Reading replacements in a minibinder against a nuclear transport factor 2 family protein

The target is a nuclear transport factor 2 family protein from Paracoccaceae.

Target sequence: MRESLDIETRLARLEARHEISELVTRYAIACDERDLDLLASLFTKDAVFDTPNGSMRAETREGISAMFEQVLAVRGPGFHWTHDHIIRFTGDDRAAGTIFGHAETTPNGNHSLAALKYEDEYRIEDGAWRIAHRAIRFFYYVPAAEYPGALTQTDRVVLGAKRVDADIPEPLPSYAGFEARRNAARSR

Starting binder sequence: SILQRLLKLKKKGFKTFDDFKKAVMELVKDFDDEFDEELKKEMKDAIDNSKDVDELVRGFFSLFGVPV

Co-folded model of the target and the binder:
Amino acid sequence: MRESLDIETRLARLEARHEISELVTRYAIACDERDLDLLASLFTKDAVFDTPNGSMRAETREGISAMFEQVLAVRGPGFHWTHDHIIRFTGDDRAAGTIFGHAETTPNGNHSLAALKYEDEYRIEDGAWRIAHRAIRFFYYVPAAEYPGALTQTDRVVLGAKRVDADIPEPLPSYAGFEARRNAARSR
Amino acid sequence: SILQRLLKLKKKGFKTFDDFKKAVMELVKDFDDEFDEELKKEMKDAIDNSKDVDELVRGFFSLFGVPV
């Protein structure tokens, strides 16, 4: 059974979209300016920050803040650009989102470039929309010297001493299906 | 993740740095099947060469990369 949306619910959702949009922008600001108090405030108390491939996971507001404090200790300057935000409400106090992002960071002094998606879950907590779950899916994360050739390799995500495959687009079913059809046509 | 567990060990607090190192060595064994031999060597070097808790923790964060 579909619920009808009255005018008050529609207005609340429009306001929520703006609040959620600013929430994710404040994440970029907090990281770039190293404002750990702001950063922590953006997450719910029980929040999770991870990568879908399991390479990184931090749990709770306090654990996420401690993780980022240590991350920033091994980096120099950095900057995030967040782009386009798809938001889907999953309840009166819950939503999901997908954000595209780019970043420049200097892990261990090595100027590096990243492109990624955030897959988010949001929840109202203590009167404000907050991030309940943030997952990162990498398109690439490479030292600048590798950038010109990065897209010719699937293992274009450098995380410290470890190099892993990109999370997108190669493993995605629609992309893989298209590539399989293209490769079959080229073999004829 | 190993990094989250490492931070839990740091927060737990240990009487001596040597006790902390022993706990980290046990933690690394729990993840033995997840890392190749080169990375295991780098983790051991970070443990053996660090002078205090903060330096060891920074060494691990340098090795594993972290969220953006």

All structures and binding effects here are predictions from computer models, not measurements.

Problem. The reference is the best binder so far, initially the starting design. Is predicted binding worse or better with the binder replacements V57Y and V66W?

Solution. Much worse. In the reference, V57 in helix 4 touches target Q70, while V66 in the tail rests on target M56 and V71 and hydrogen-bonds to R75 through its backbone. Large aromatic rings may crowd these sites, but the mutant cannot be placed reliably on the target, so its contacts are unknown.

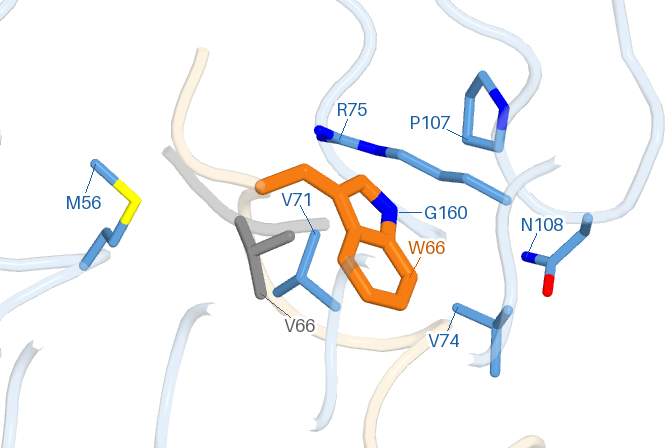
V66W near target M56, V71 and R75, with the old side chain gray, the new one orange and target residues blue. In every panel, a dashed line is a polar contact in that particular model; the text goes by what most predictions agree on, which may be fewer bonds.

Problem. Label the L7I, L39K mutant as a predicted gain, loss or neutral change in binding.

Solution. Loss. L7 in helix 1 lies against target A66, M67 and Q70, and L39 in helix 3 grazes target A161. Isoleucine branches closer to the backbone and lysine adds charge. Either could disturb the packing, but no dependable model of the complex emerges.

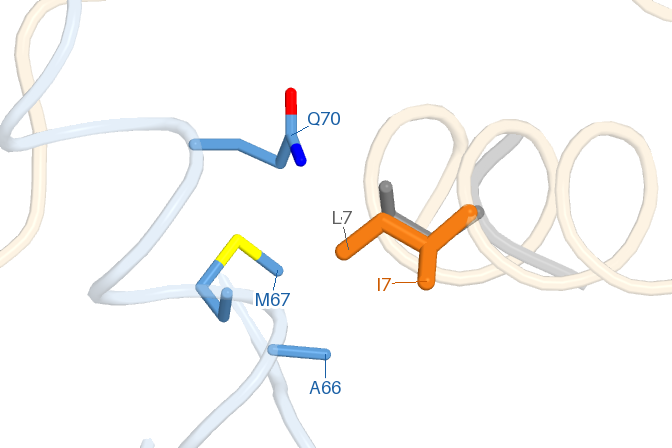
L7I beside target A66, M67 and Q70.

Problem. Do F61L and L63M cost anything in predicted binding?

Solution. Yes, a great deal. Both sit in helix 4, where F61 covers target M67, Q70 and V71, and L63 forms a backbone-to-backbone hydrogen bond with target A161. Leucine may cover that helical surface less well than a flat ring does, though the mutant's position is uncertain.

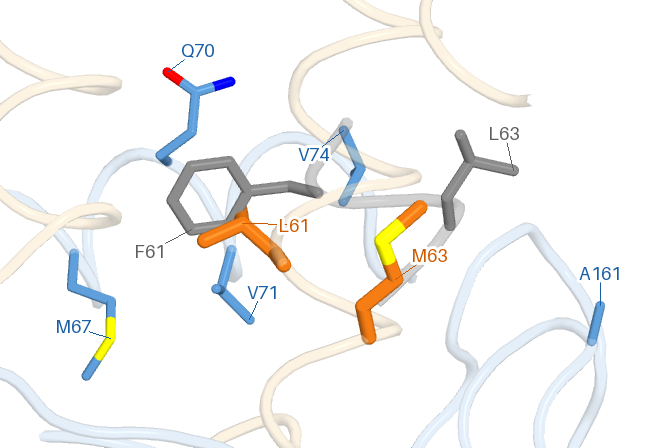
F61L and L63M with target M67, Q70, V71 and A161.

Problem. Imagine a mutant differing from the reference only by E42I and F64Y. How would its predicted affinity compare?

Solution. It is lower. E42 in helix 3 only brushes target A161, and F64 in helix 4 brushes target L159, G160 and A161. The mutant has no well-defined placement, and such faint contacts do not explain the loss.

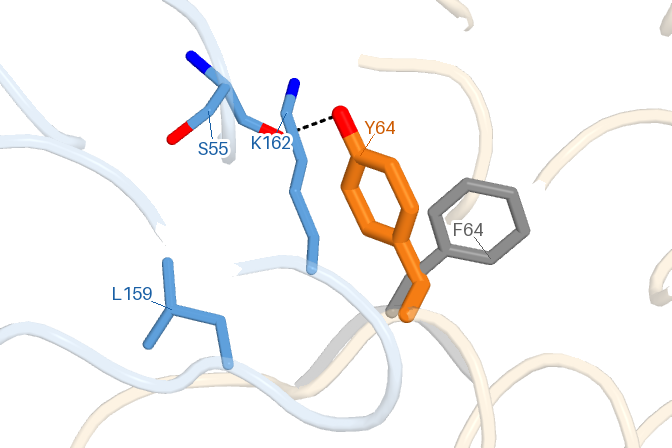
F64Y near target S55, L159 and K162.

Problem. With F61L and L63I, is predicted binding tightened or loosened?

Solution. Greatly loosened, again without a trustworthy complex. Changing the partner replacement does not rescue F61L. That casts suspicion on removing the ring from target M67, Q70 and V71, although both mutants also give up the binder's L63.

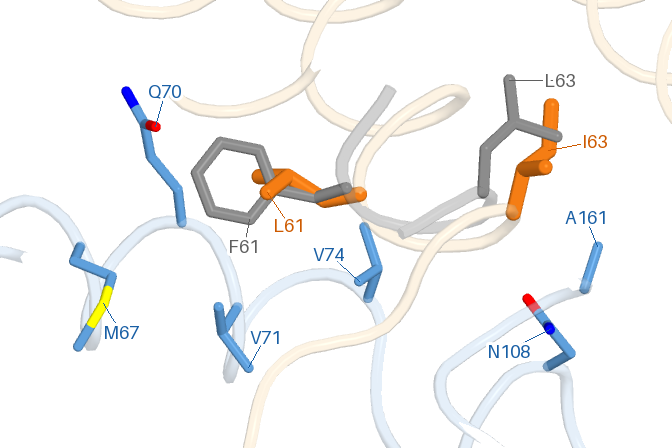
F61L and L63I with target M67, Q70, V71 and A161.

Problem. Is binding predicted to be worse or better with S62D and V66I?

Solution. Worse. S62 in helix 4 hydrogen-bonds to target N108 through both backbone and side chain. Aspartate brings charge and cannot donate a bond as the serine hydroxyl can, while isoleucine adds bulk beside target M56 and V71. Either may matter, as the mutant's contacts are unresolved.

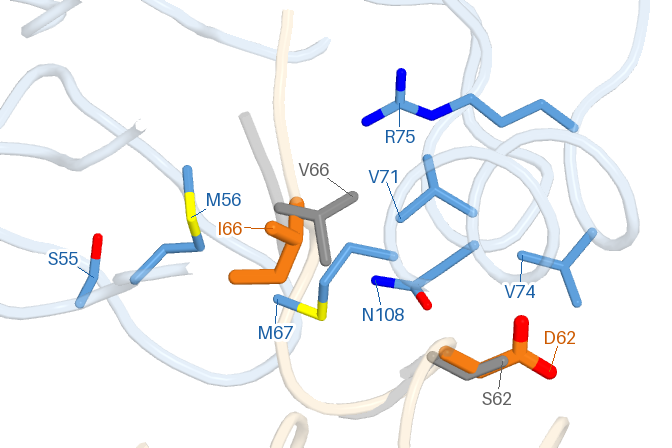
V66I and S62D near target M56, V71, R75 and N108.

Problem. Is the V57Y, S62H mutant a gain, a loss or neutral in predicted binding?

Solution. A large loss. Rings replace two small side chains facing target Q70 and N108. Crowding of helix 4 is plausible and would fit the earlier V57Y mutant, but there is no reliable structure to confirm it.

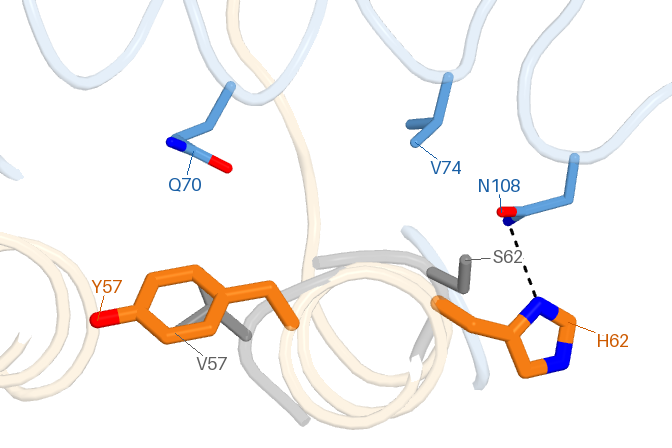
S62H and V57Y near target Q70, V74 and N108.

Problem. Is there a predicted cost to Q4L with V68W?

Solution. Yes, modelled binding weakens. Q4 in helix 1 touches only target A58. The terminal V68 nestles among target H80, L116, F138 and Y141, with its backbone hydrogen-bonded to Y27 and Y118. Tryptophan may overfill this pocket, though the mutant cannot be positioned with confidence.

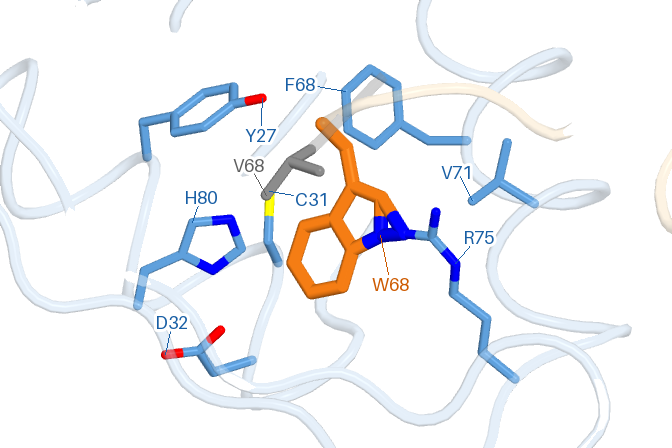
V68W near target Y27, F68, R75 and H80.

Problem. Suppose the only replacements are Q4W and L39I. How does the expected affinity compare?

Solution. It is higher. Where glutamine reached only target A58, W4 spreads across R57, A58, E59, G63 and M67. I39 turns a glancing touch on target A161 into steady packing. The broader nonpolar contact probably outweighs what helix 1 gives up: the S1 hydrogen bond to target R57, and the contacts of L3 with target M56 and L7 with target A66. This mutant becomes the reference.

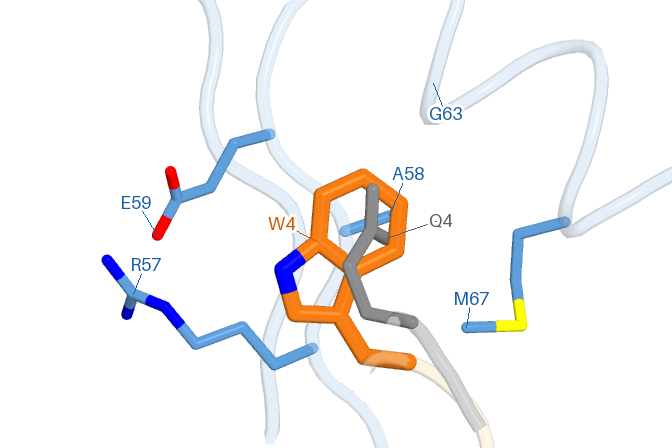
Q4W beside target R57, A58, E59, G63 and M67.

Problem. Do K10E and V66S tighten or loosen modelled binding?

Solution. Seemingly neither. Position 10 in helix 1 just skims target Q70 with either charge. S66 trades valine's contacts with target M56, V71 and R75 for one with L159, while binder P67 picks up target F68 and binder V68 picks up target H80. The tail appears able to compensate. The reference stays.

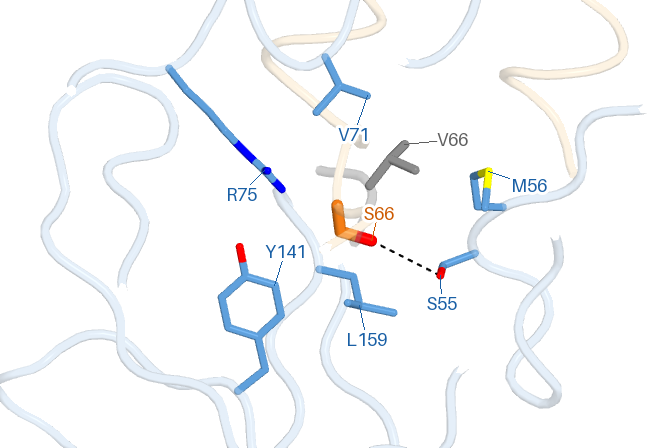
V66S near target M56, V71, R75 and L159.

Problem. Is predicted binding worse or better with F61H and V66L?

Solution. Far worse, with no credible placement. Histidine offers target M67 and V71 a smaller, more polar ring, and leucine enlarges position 66. Both resemble changes in earlier weakened mutants, so neither can be singled out.

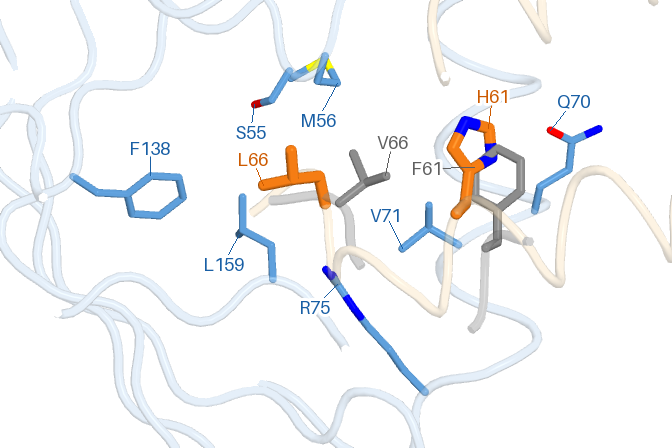
V66L and F61H near target M56, Q70, V71 and R75.

Problem. Classify W4Y with V66F as a predicted gain, loss or neutral change.

Solution. Loss. Y4 keeps target A58 and E59 and adds a hydrogen bond to the E59 backbone, but leaves R57, G63 and M67. F66 retains target V71 and the bond to R75 but loses M56. Binder L7 regains target A66, yet the new contacts apparently do not repay the lost coverage.

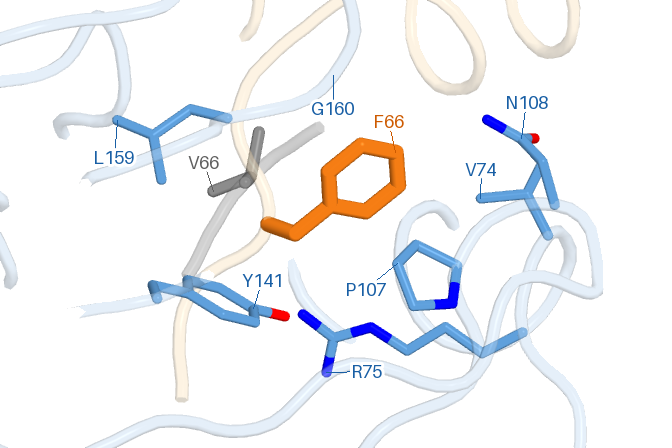
V66F near target V74, R75, N108 and L159.

Problem. Do L7A and L63Q cost any predicted binding?

Solution. Yes, heavily. Alanine shortens the side chain lying on target M67 and Q70, and glutamine makes the one against target A161 polar. The resulting complex is too uncertain to read. These leucines might also support the binder's own fold.

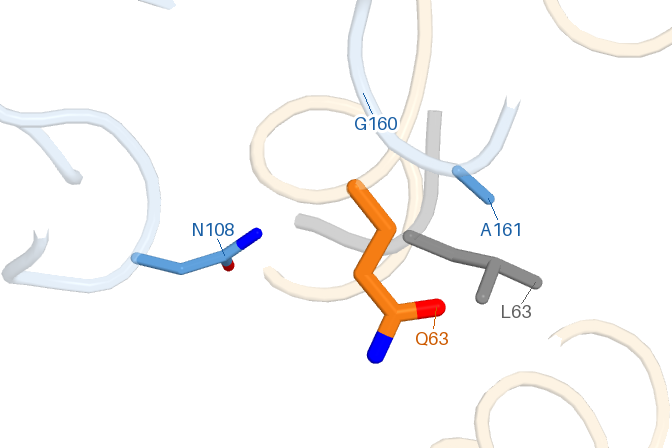
L63Q near target N108, G160 and A161.

Problem. Picture the reference with only F64L and P67F changed. How does its predicted affinity compare?

Solution. It is higher. Position 64 still just skirts target L159 and G160. In the tail, proline touched target M56, F138 and L159, whereas F67 reaches A103, T105, A114, L116, I136, F138 and Y141. Filling this largely hydrophobic cavity is the likelier explanation, though P67F is not tested alone. Binder S1 also gains a hydrogen bond to the target S55 backbone, and I39 reaches target K162. This mutant is the new reference.

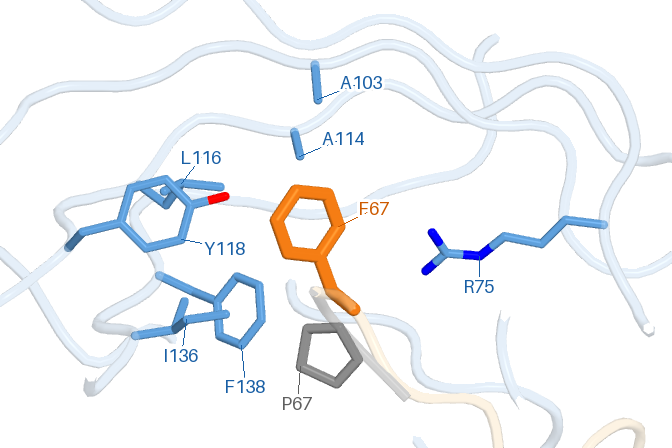
P67F among target A103, A114, L116, I136 and F138.

Problem. With R5E and V66G, is computed binding tightened or loosened?

Solution. Tightened, by the look of it. Position 5 in helix 1 has no lasting target contact before or after. G66 gives up valine's packing on target M56 and V71 and its bond to R75. Meanwhile, binder F67 shifts from target A103, T105 and A114 toward F49, and binder L7 and L63 gain target A66 and A161, respectively. Glycine may free the tail to settle, but an effect of the charge reversal cannot be excluded. Both replacements join the reference.

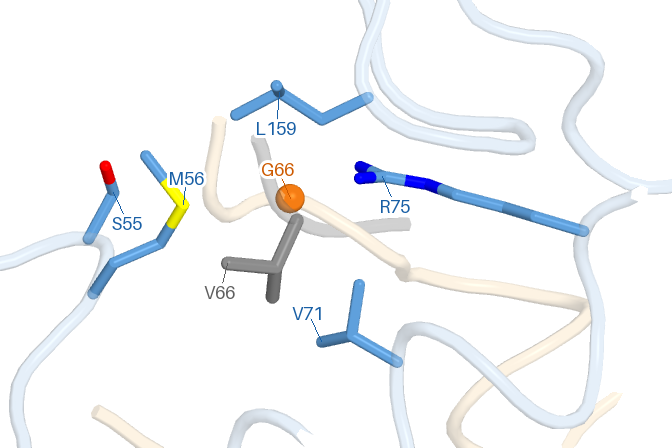
V66G near target M56, V71, R75 and L159.

Problem. Is modelled binding worse or better with L3M and F35M?

Solution. Worse. Position 3 in helix 1 only grazes target M67 either way. In a binder loop, F35 rests on target K162, a contact methionine does not sustain. Binder F67 gains target V71, but L7 and L63 lose target A66 and A161. The ring at 35 may help seat the binder. The reference stays.

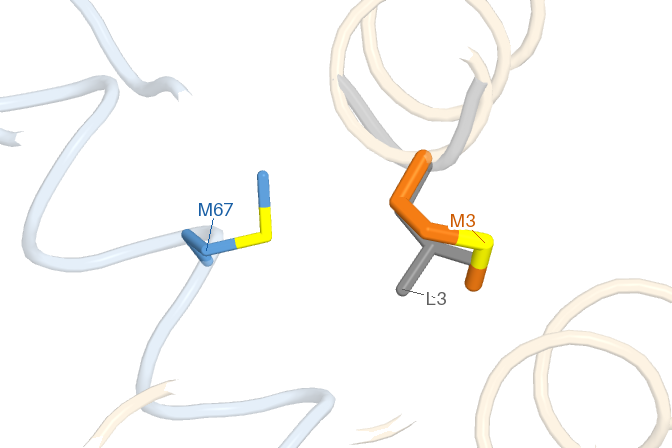
L3M beside target M67.

The best design carries Q4W, R5E, L39I, F64L, V66G and P67F. It is predicted to bind far better than the start, with a confidently modelled interface.

Final binder sequence: SILWELLKLKKKGFKTFDDFKKAVMELVKDFDDEFDEEIKKEMKDAIDNSKDVDELVRGFFSLLGGFV

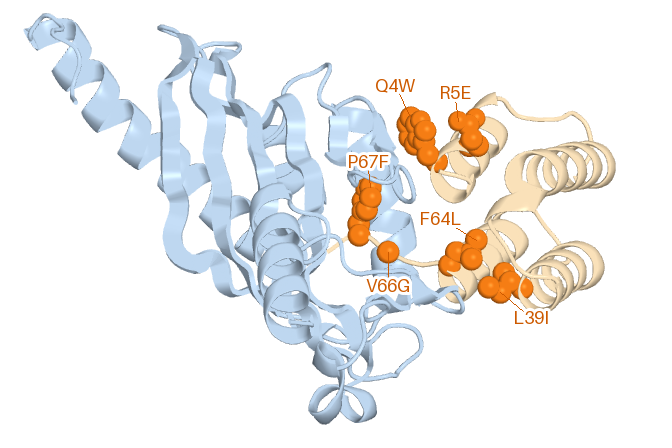
The final complex, with the target pale blue, the binder pale orange and side chains that differ from the start as orange spheres.

The predictions favor a binder that reaches into this target's hydrophobic cavity with its tail. Compact V68 packs against target H80, L116, F138 and Y141 and hydrogen-bonds to Y27 and Y118. Position 67 suits an aromatic ring, although its placement varies between models: in the final one it lies on target F49, M56, R57, A58, M67 and F68, with its backbone bonded to R75. Position 66 appears best kept small, since every mutant that enlarges it fares worse.

Outside the cavity, the models favor a broad tryptophan at 4 over target R57, A58 and M67, with L7 and F61 covering the target helix around M67 and Q70. They retain small V57 and S62 beside target Q70 and N108, and nonpolar F35, I39 and L63 along target A161 and K162. Because replacements come in pairs, each preference is an inference. The predictions argue against added bulk at 57, 62, 66 or 68, against replacing F61 or L63, and against trading broad packing for a single hydrogen bond.